Q: The target is a response regulator receiver domain-containing protein from Ekhidna.

Target sequence: MSKEYQYLIIEDDPAFVEILKVIMAKVPEMKLIGISDNTVDAAKRIDMDKPEVLLLDINISGLEGPEVLEISEHKPLTIVISSHPEEVMDNYDVEYVAFIQKPLKNAEQLVNAIHKCINLI

Starting minibinder sequence: PKPGQTPAERMAEIRRRKGVLIEMVISFYEGMPDKRAPLEAELAEVERKGRPDAPRRAREIRAQMADLPGKFMRFVARVARKFTYKVILAQ

Co-folded model of the target and the binder:
Amino acid sequence: MSKEYQYLIIEDDPAFVEILKVIMAKVPEMKLIGISDNTVDAAKRIDMDKPEVLLLDINISGLEGPEVLEISEHKPLTIVISSHPEEVMDNYDVEYVAFIQKPLKNAEQLVNAIHKCINLI
Amino acid sequence: PKPGQTPAERMAEIRRRKGVLIEMVISFYEGMPDKRAPLEAELAEVERKGRPDAPRRAREIRAQMADLPGKFMRFVARVARKFTYKVILAQ
Repeated sequence: MSKEYQYLIIEDDPAFVEILKVIMAKVPEMKLIGISDNTVDAAKRIDMDKPEVLLLDINISGLEGPEVLEISEHKPLTIVISSHPEEVMDNYDVEYVAFIQKPLKNAEQLVNAIHKCINLI
Repeated sequence: PKPGQTPAERMAEIRRRKGVLIEMVISFYEGMPDKRAPLEAELAEVERKGRPDAPRRAREIRAQMADLPGKFMRFVARVARKFTYKVILAQ
């Protein structure tokens, strides 16, 4: 009965999306409202649905993932999850709560990042 | 530009990115009625109920509707910055 928050996944690897969904089930406060595999759909969904939290890959179809945040009006609390090193984020003018380099070492990496986001809402 | 990228590959990437950016603008524009419709519904409800704060609330809703073209223009500006910056650097 605790407060429920909404999150969006921007990721084009379906297998990784399933991994994210399994881990996120450990945080029942977070409700998945959508999955986007490209930047055009992602830009629309962020502003339309106004999620509190975003799980964002850098490499997706269209533009690069962080460029969506540079374009959106709504700025969700963002966890970047990427195969790239974190230094790649220096190329963008975006804020994010946490960066997780793929592959995930354990579920706690994401769970801890989500709790940081919840504390900032 | 990427290391080893030929001029033809660079121009193809510029054109591809331009296409994506244009599609974002079209998608935003096509969604404007969906942004407007709830405001019109809320305004009708506020005016129907006629609570003491209805004139203030109606003014606020009408101001939001009046700003919708501004929201679109600001979105276009954010998209244009991505297009202009990348195109200039690629030349």

All structures and binding outcomes here are computed, not measured.

Is the binder worse after E23->V than the starting design, our first reference?

A: Yes, it is predicted to bind worse. E23, on the binder's first helix, rests against target V40. The candidate has no reliable pose, so its contacts are unknown, but valine may be too short to reach.

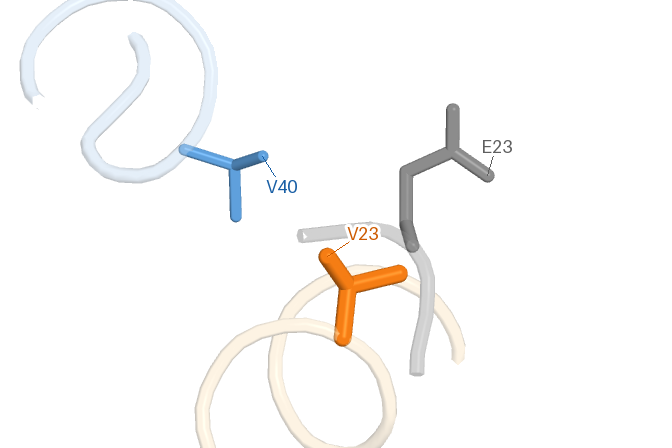
E23->V beside target V40, with the old side chain gray, the new one orange and the target's residues blue. Dashes in these pictures mark polar contacts in a single prediction; the text goes by what most predictions agree on, which may be fewer bonds.

Q: Does R17->K + R78->Y give the target a stronger partner than the reference?

A: No, a far weaker one is predicted. Binder R17 lies against target L63 and forms a salt bridge with E67. R78, on the binder's second helix, touches target I71, S72 and E73 and hydrogen-bonds to the I71 backbone. Neither replacement can be placed reliably, and either could be responsible.

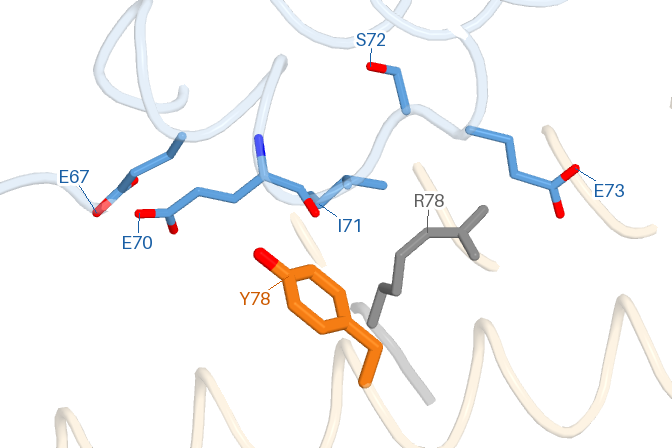
R78->Y with target E67, E70, I71, S72 and E73.

Q: Characterise the effect of R17->S + R78->L on binding.

A: Very unfavourable: predicted binding falls sharply. The pose is uncertain, but serine cannot form a salt bridge with target E67, and leucine's side chain cannot donate a hydrogen bond. At least one of these arginines seems important.

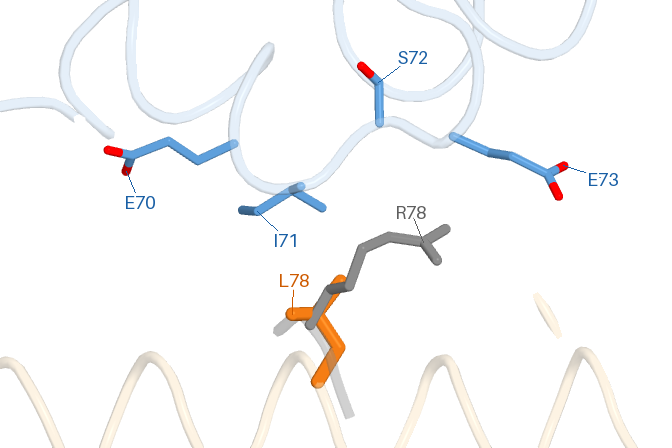
R78->L laid onto the reference pose, near target E70, I71, S72 and E73.

Q: Is binding worse after E23->N + V79->L?

A: Yes, it is predicted to be worse. In the reference, binder E23 meets target V40, while binder V79 only grazes target I71. Both candidates that shorten E23 lose ground, although here the leucine could contribute, and there is no trustworthy pose to consult.

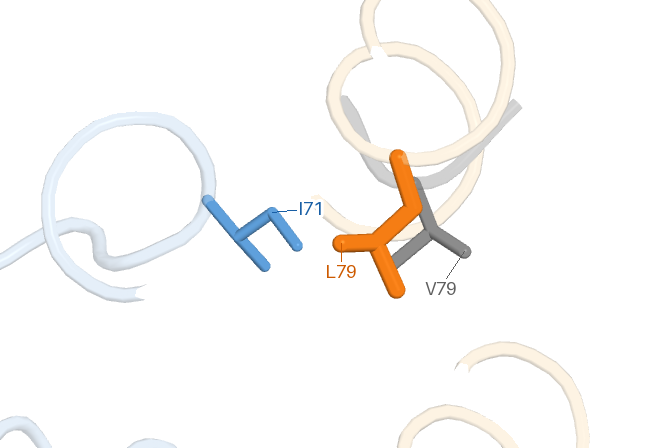
V79->L laid onto the reference pose, beside target I71.

Q: Could you check whether F75->I makes a stronger partner?

A: It makes a far weaker one in the predictions. F75, on the binder's second helix, presses against target I71. Isoleucine's placement is unresolved, but since it too is hydrophobic, the ring's size or shape probably matters.

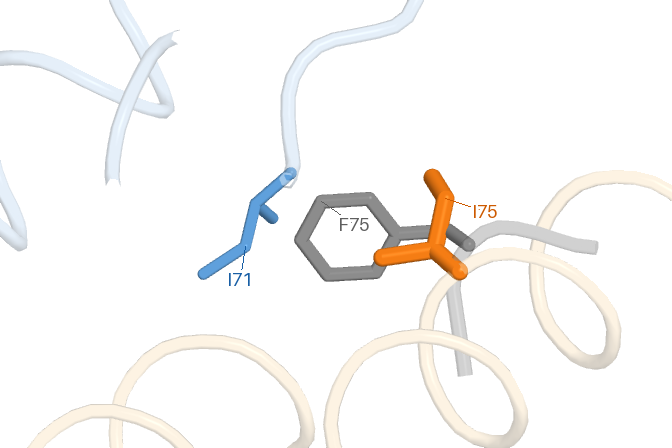
F75->I overlaid on the reference pose, beside target I71.

Q: What is the effect of M24->N + K82->H?

A: Strongly unfavourable for computed binding. Binder M24 sits among target T39, V40, A43, L63 and I71, a largely nonpolar patch that should suit asparagine poorly. Binder K82 touches target I71 and forms salt bridges with E67 and E70, which a shorter, mostly neutral histidine would struggle to keep. No dependable pose emerges, and this pair alone cannot separate the effects.

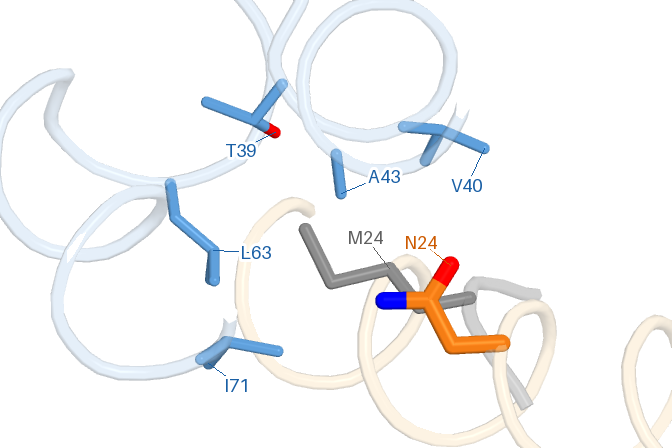
M24->N overlaid on the reference pose, among target T39, V40, A43, L63 and I71.

Q: Is the binder worse after A90->P?

A: No, it is predicted to bind about the same. Neither residue makes a lasting target contact from this binder loop, and the reference keeps alanine.

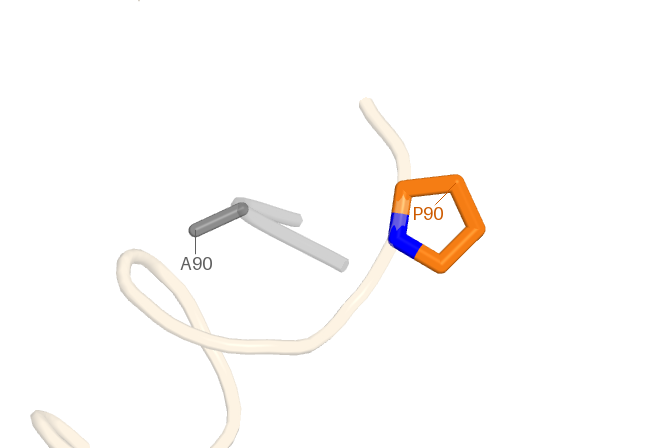
A90->P, with the old binder laid onto the new pose and no target residue close enough to draw.

Q: Does K86->R give the target a stronger partner?

A: No, an equivalent one is expected. K86, on the binder's second helix, only brushes target E67, and arginine makes no steady contact. Little changes, and lysine stays.

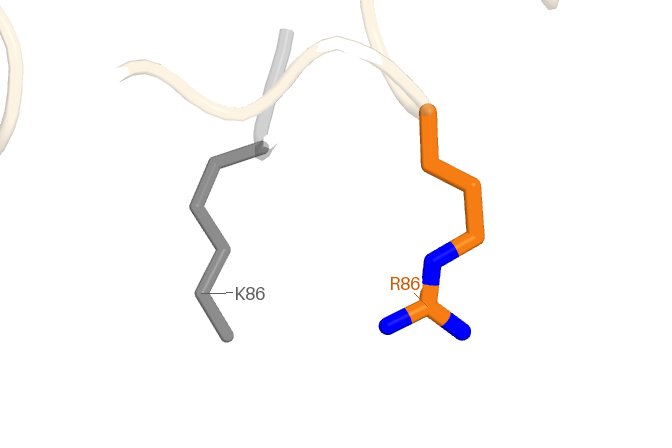
K86->R, with the old binder laid onto the new pose and no target residue within drawing range.

Q: Characterise the effect of M24->L.

A: Unfavourable: modelled binding suffers. Leucine's contacts are uncertain. It remains hydrophobic, but its branched shape may fit between target V40, L63 and I71 less well than flexible methionine.

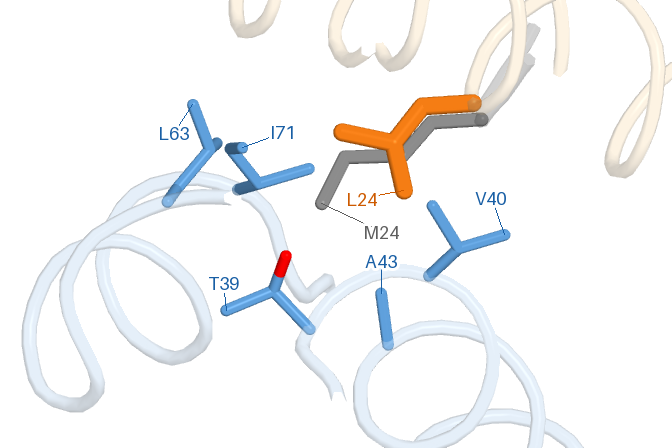
M24->L among target T39, V40, A43, L63 and I71.

Q: Is binding worse after F75->V?

A: Yes, it is predicted to be far worse. No clear pose results, but valine presumably cannot cover target I71 as the ring does. As with isoleucine, a smaller branched side chain seems a poor substitute.

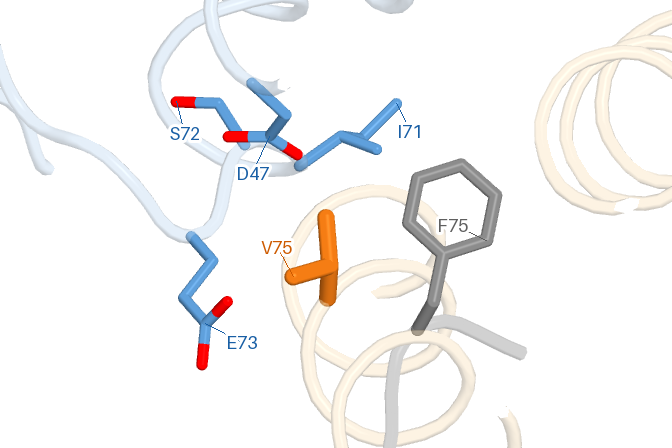
F75->V laid onto the reference pose, near target D47, I71, S72 and E73.

Q: Would M24->Y make a stronger partner?

A: No, a much weaker one is predicted. Tyrosine may be too bulky and rigid for the patch methionine occupies, though its own position is unreliable.

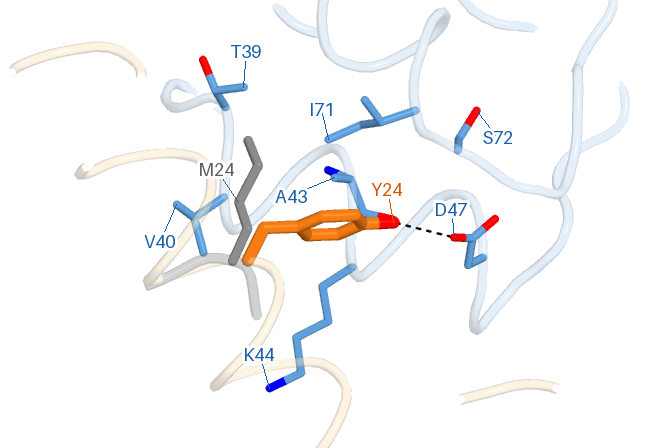
M24->Y with target residues including V40, A43, K44 and I71.

Q: How does S27->W affect binding?

A: Very unfavourably, by prediction. S27, on the binder's first helix, only just reaches target V40 and K44. Tryptophan may overcrowd that space, but no settled pose confirms this.

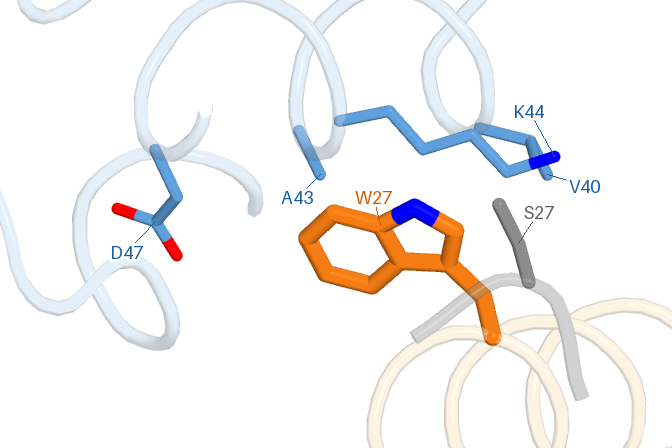
S27->W near target V40, A43, K44 and D47.

Q: Is the binder worse with M24->N alone?

A: Yes, it is computed to bind far worse. This substitution therefore needs no help from K82->H to cause a large loss. The pose is again doubtful, but a short polar amide probably serves the target's nonpolar patch badly.

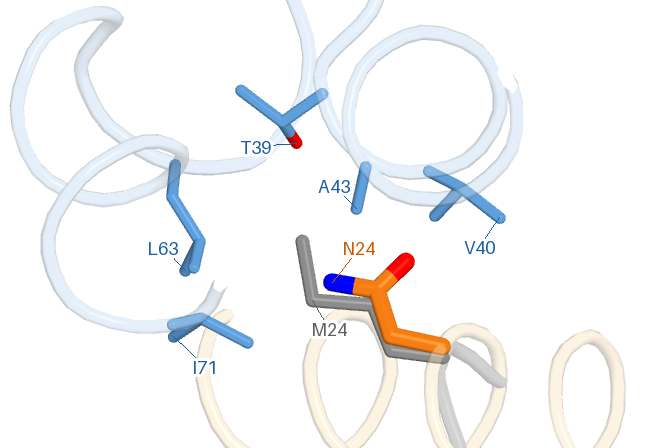
M24->N laid onto the reference pose, among target T39, V40, A43, L63 and I71.

Q: Does K82->F give the target a stronger partner?

A: Yes, a far stronger one is predicted, and it becomes the reference. Phenylalanine gives up lysine's salt bridges with target E67 and E70, but lies against both residues, keeps I71 and reaches L63. Meanwhile, binder K86 gains a salt bridge with target E70. The likely benefit is more buried nonpolar surface, with a neighbour taking over some of the charge pairing.

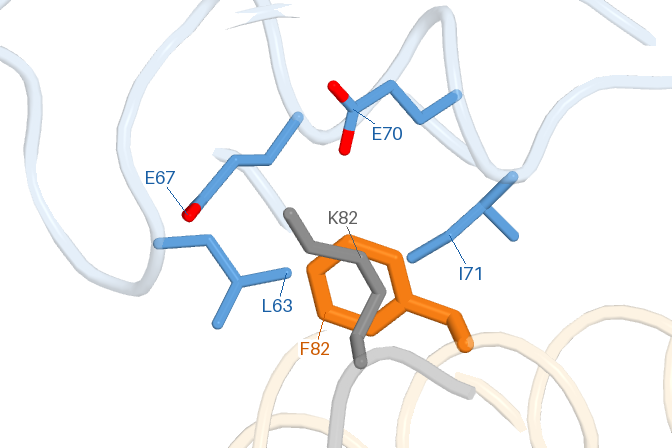
K82->F with target L63, E67, E70 and I71.

Q: Characterise the effect of adding S27->D.

A: Favourable: predicted binding improves, and this candidate is now the reference. Where serine hardly touches target V40 and K44, aspartate rests on both and forms a salt bridge with K44. That apparently outweighs the like charge of nearby target D41.

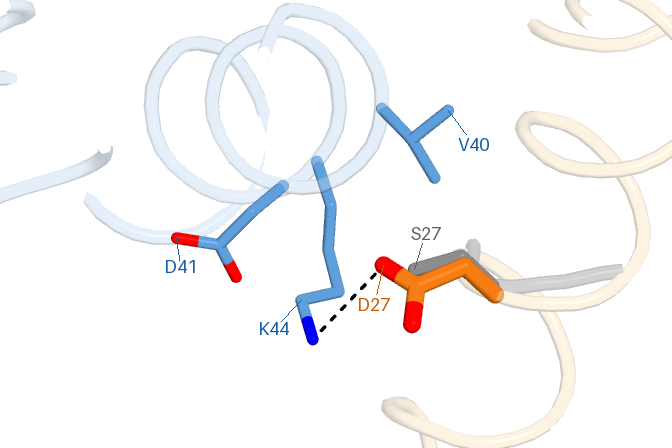
S27->D with target V40, D41 and K44.

Q: Is the binder worse after D27->S + P38->Q?

A: No, it is predicted to bind better, and both substitutions are carried forward. Restoring serine loses the salt bridge with target K44. Binder P38 has no stable target contact, and Q38 merely grazes target D49. Elsewhere, binder K71 gains a hydrogen bond to the backbone of target D47, and binder R74 settles against target E73.

Only Q38 distinguishes this candidate from the earlier K82->F reference, which points to it as the source of the gain. Its own contact explains little; removing proline may let the first helix adopt a better shape.

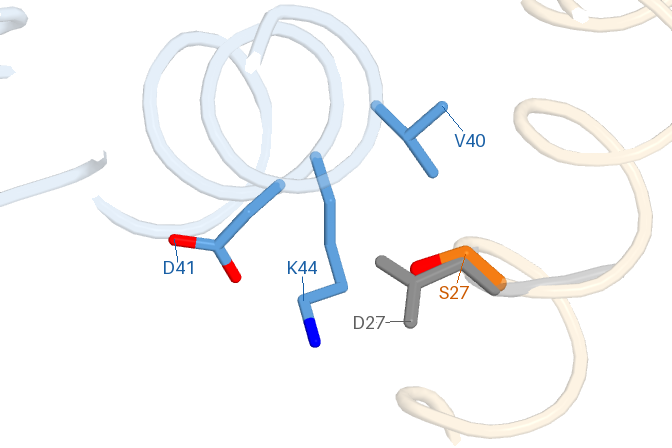
D27->S with target V40, D41 and K44.

Q: Does S27->R + F28->V make a stronger partner?

A: No, a far weaker one is predicted, so the reference stands. Binder R27 touches target V40 and K44, bringing positive charge near a lysine. Binder F28 covers target K44 and M48, whereas valine reaches only K44.

Binder K71 and R78 gain salt bridges with target E73 and D47, respectively, but binder R74, F75 and R78 lose their respective packing against target E73, A43 and I71. The lost packing may outweigh the new charge pairs, though neither substitution can be blamed alone.

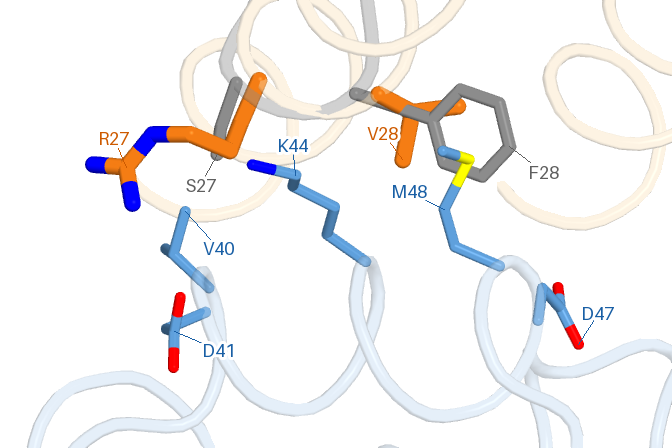
S27->R + F28->V with target V40, D41, K44, D47 and M48.

Q: Which design is best overall?

A: The one carrying K82->F + P38->Q, which is predicted to bind far better than the start and has a confidently modelled interface.

Its sequence: PKPGQTPAERMAEIRRRKGVLIEMVISFYEGMPDKRAQLEAELAEVERKGRPDAPRRAREIRAQMADLPGKFMRFVARVARFFTYKVILAQ

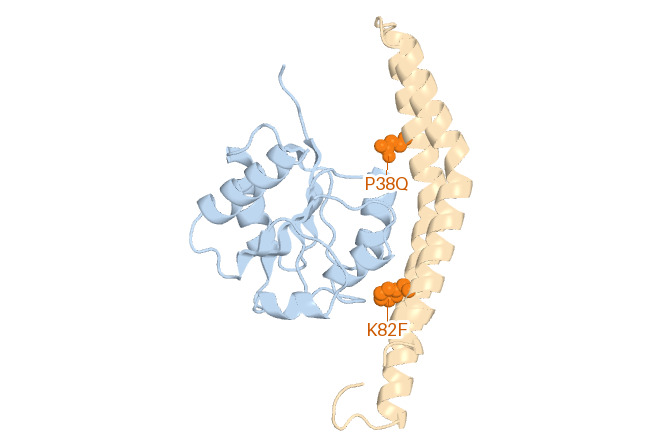
The whole final complex, with the target pale blue, the binder pale orange and side chains that differ from the start as orange spheres.

Q: What does this target want from a binder?

A: The predictions favour well-fitted hydrophobic side chains over target V40, A43, L63 and I71: methionine at binder position 24 and phenylalanine at 75 and 82. Binder F28 extends the packing to target K44 and M48, though its contribution is not isolated.

Around that core, they favour keeping long, charged side chains: binder R17 paired with target E67, binder K86 with target E70, binder R78 bonded to the backbone of target I71 and S72, and binder E23 against target V40. Glutamine is preferred to proline at binder position 38. Position 27 suits a small polar residue, with aspartate ahead of serine alongside P38 but untested alongside Q38.

They argue against shortening binder E23, swapping M24 for leucine, asparagine or tyrosine, shrinking F75, putting tryptophan at 27, combining R27 with V28, or replacing R17 and R78 together. Salt bridges alone are a poor guide, since at position 82 a ring that reaches the target's nonpolar patch is predicted to serve far better than a paired charge.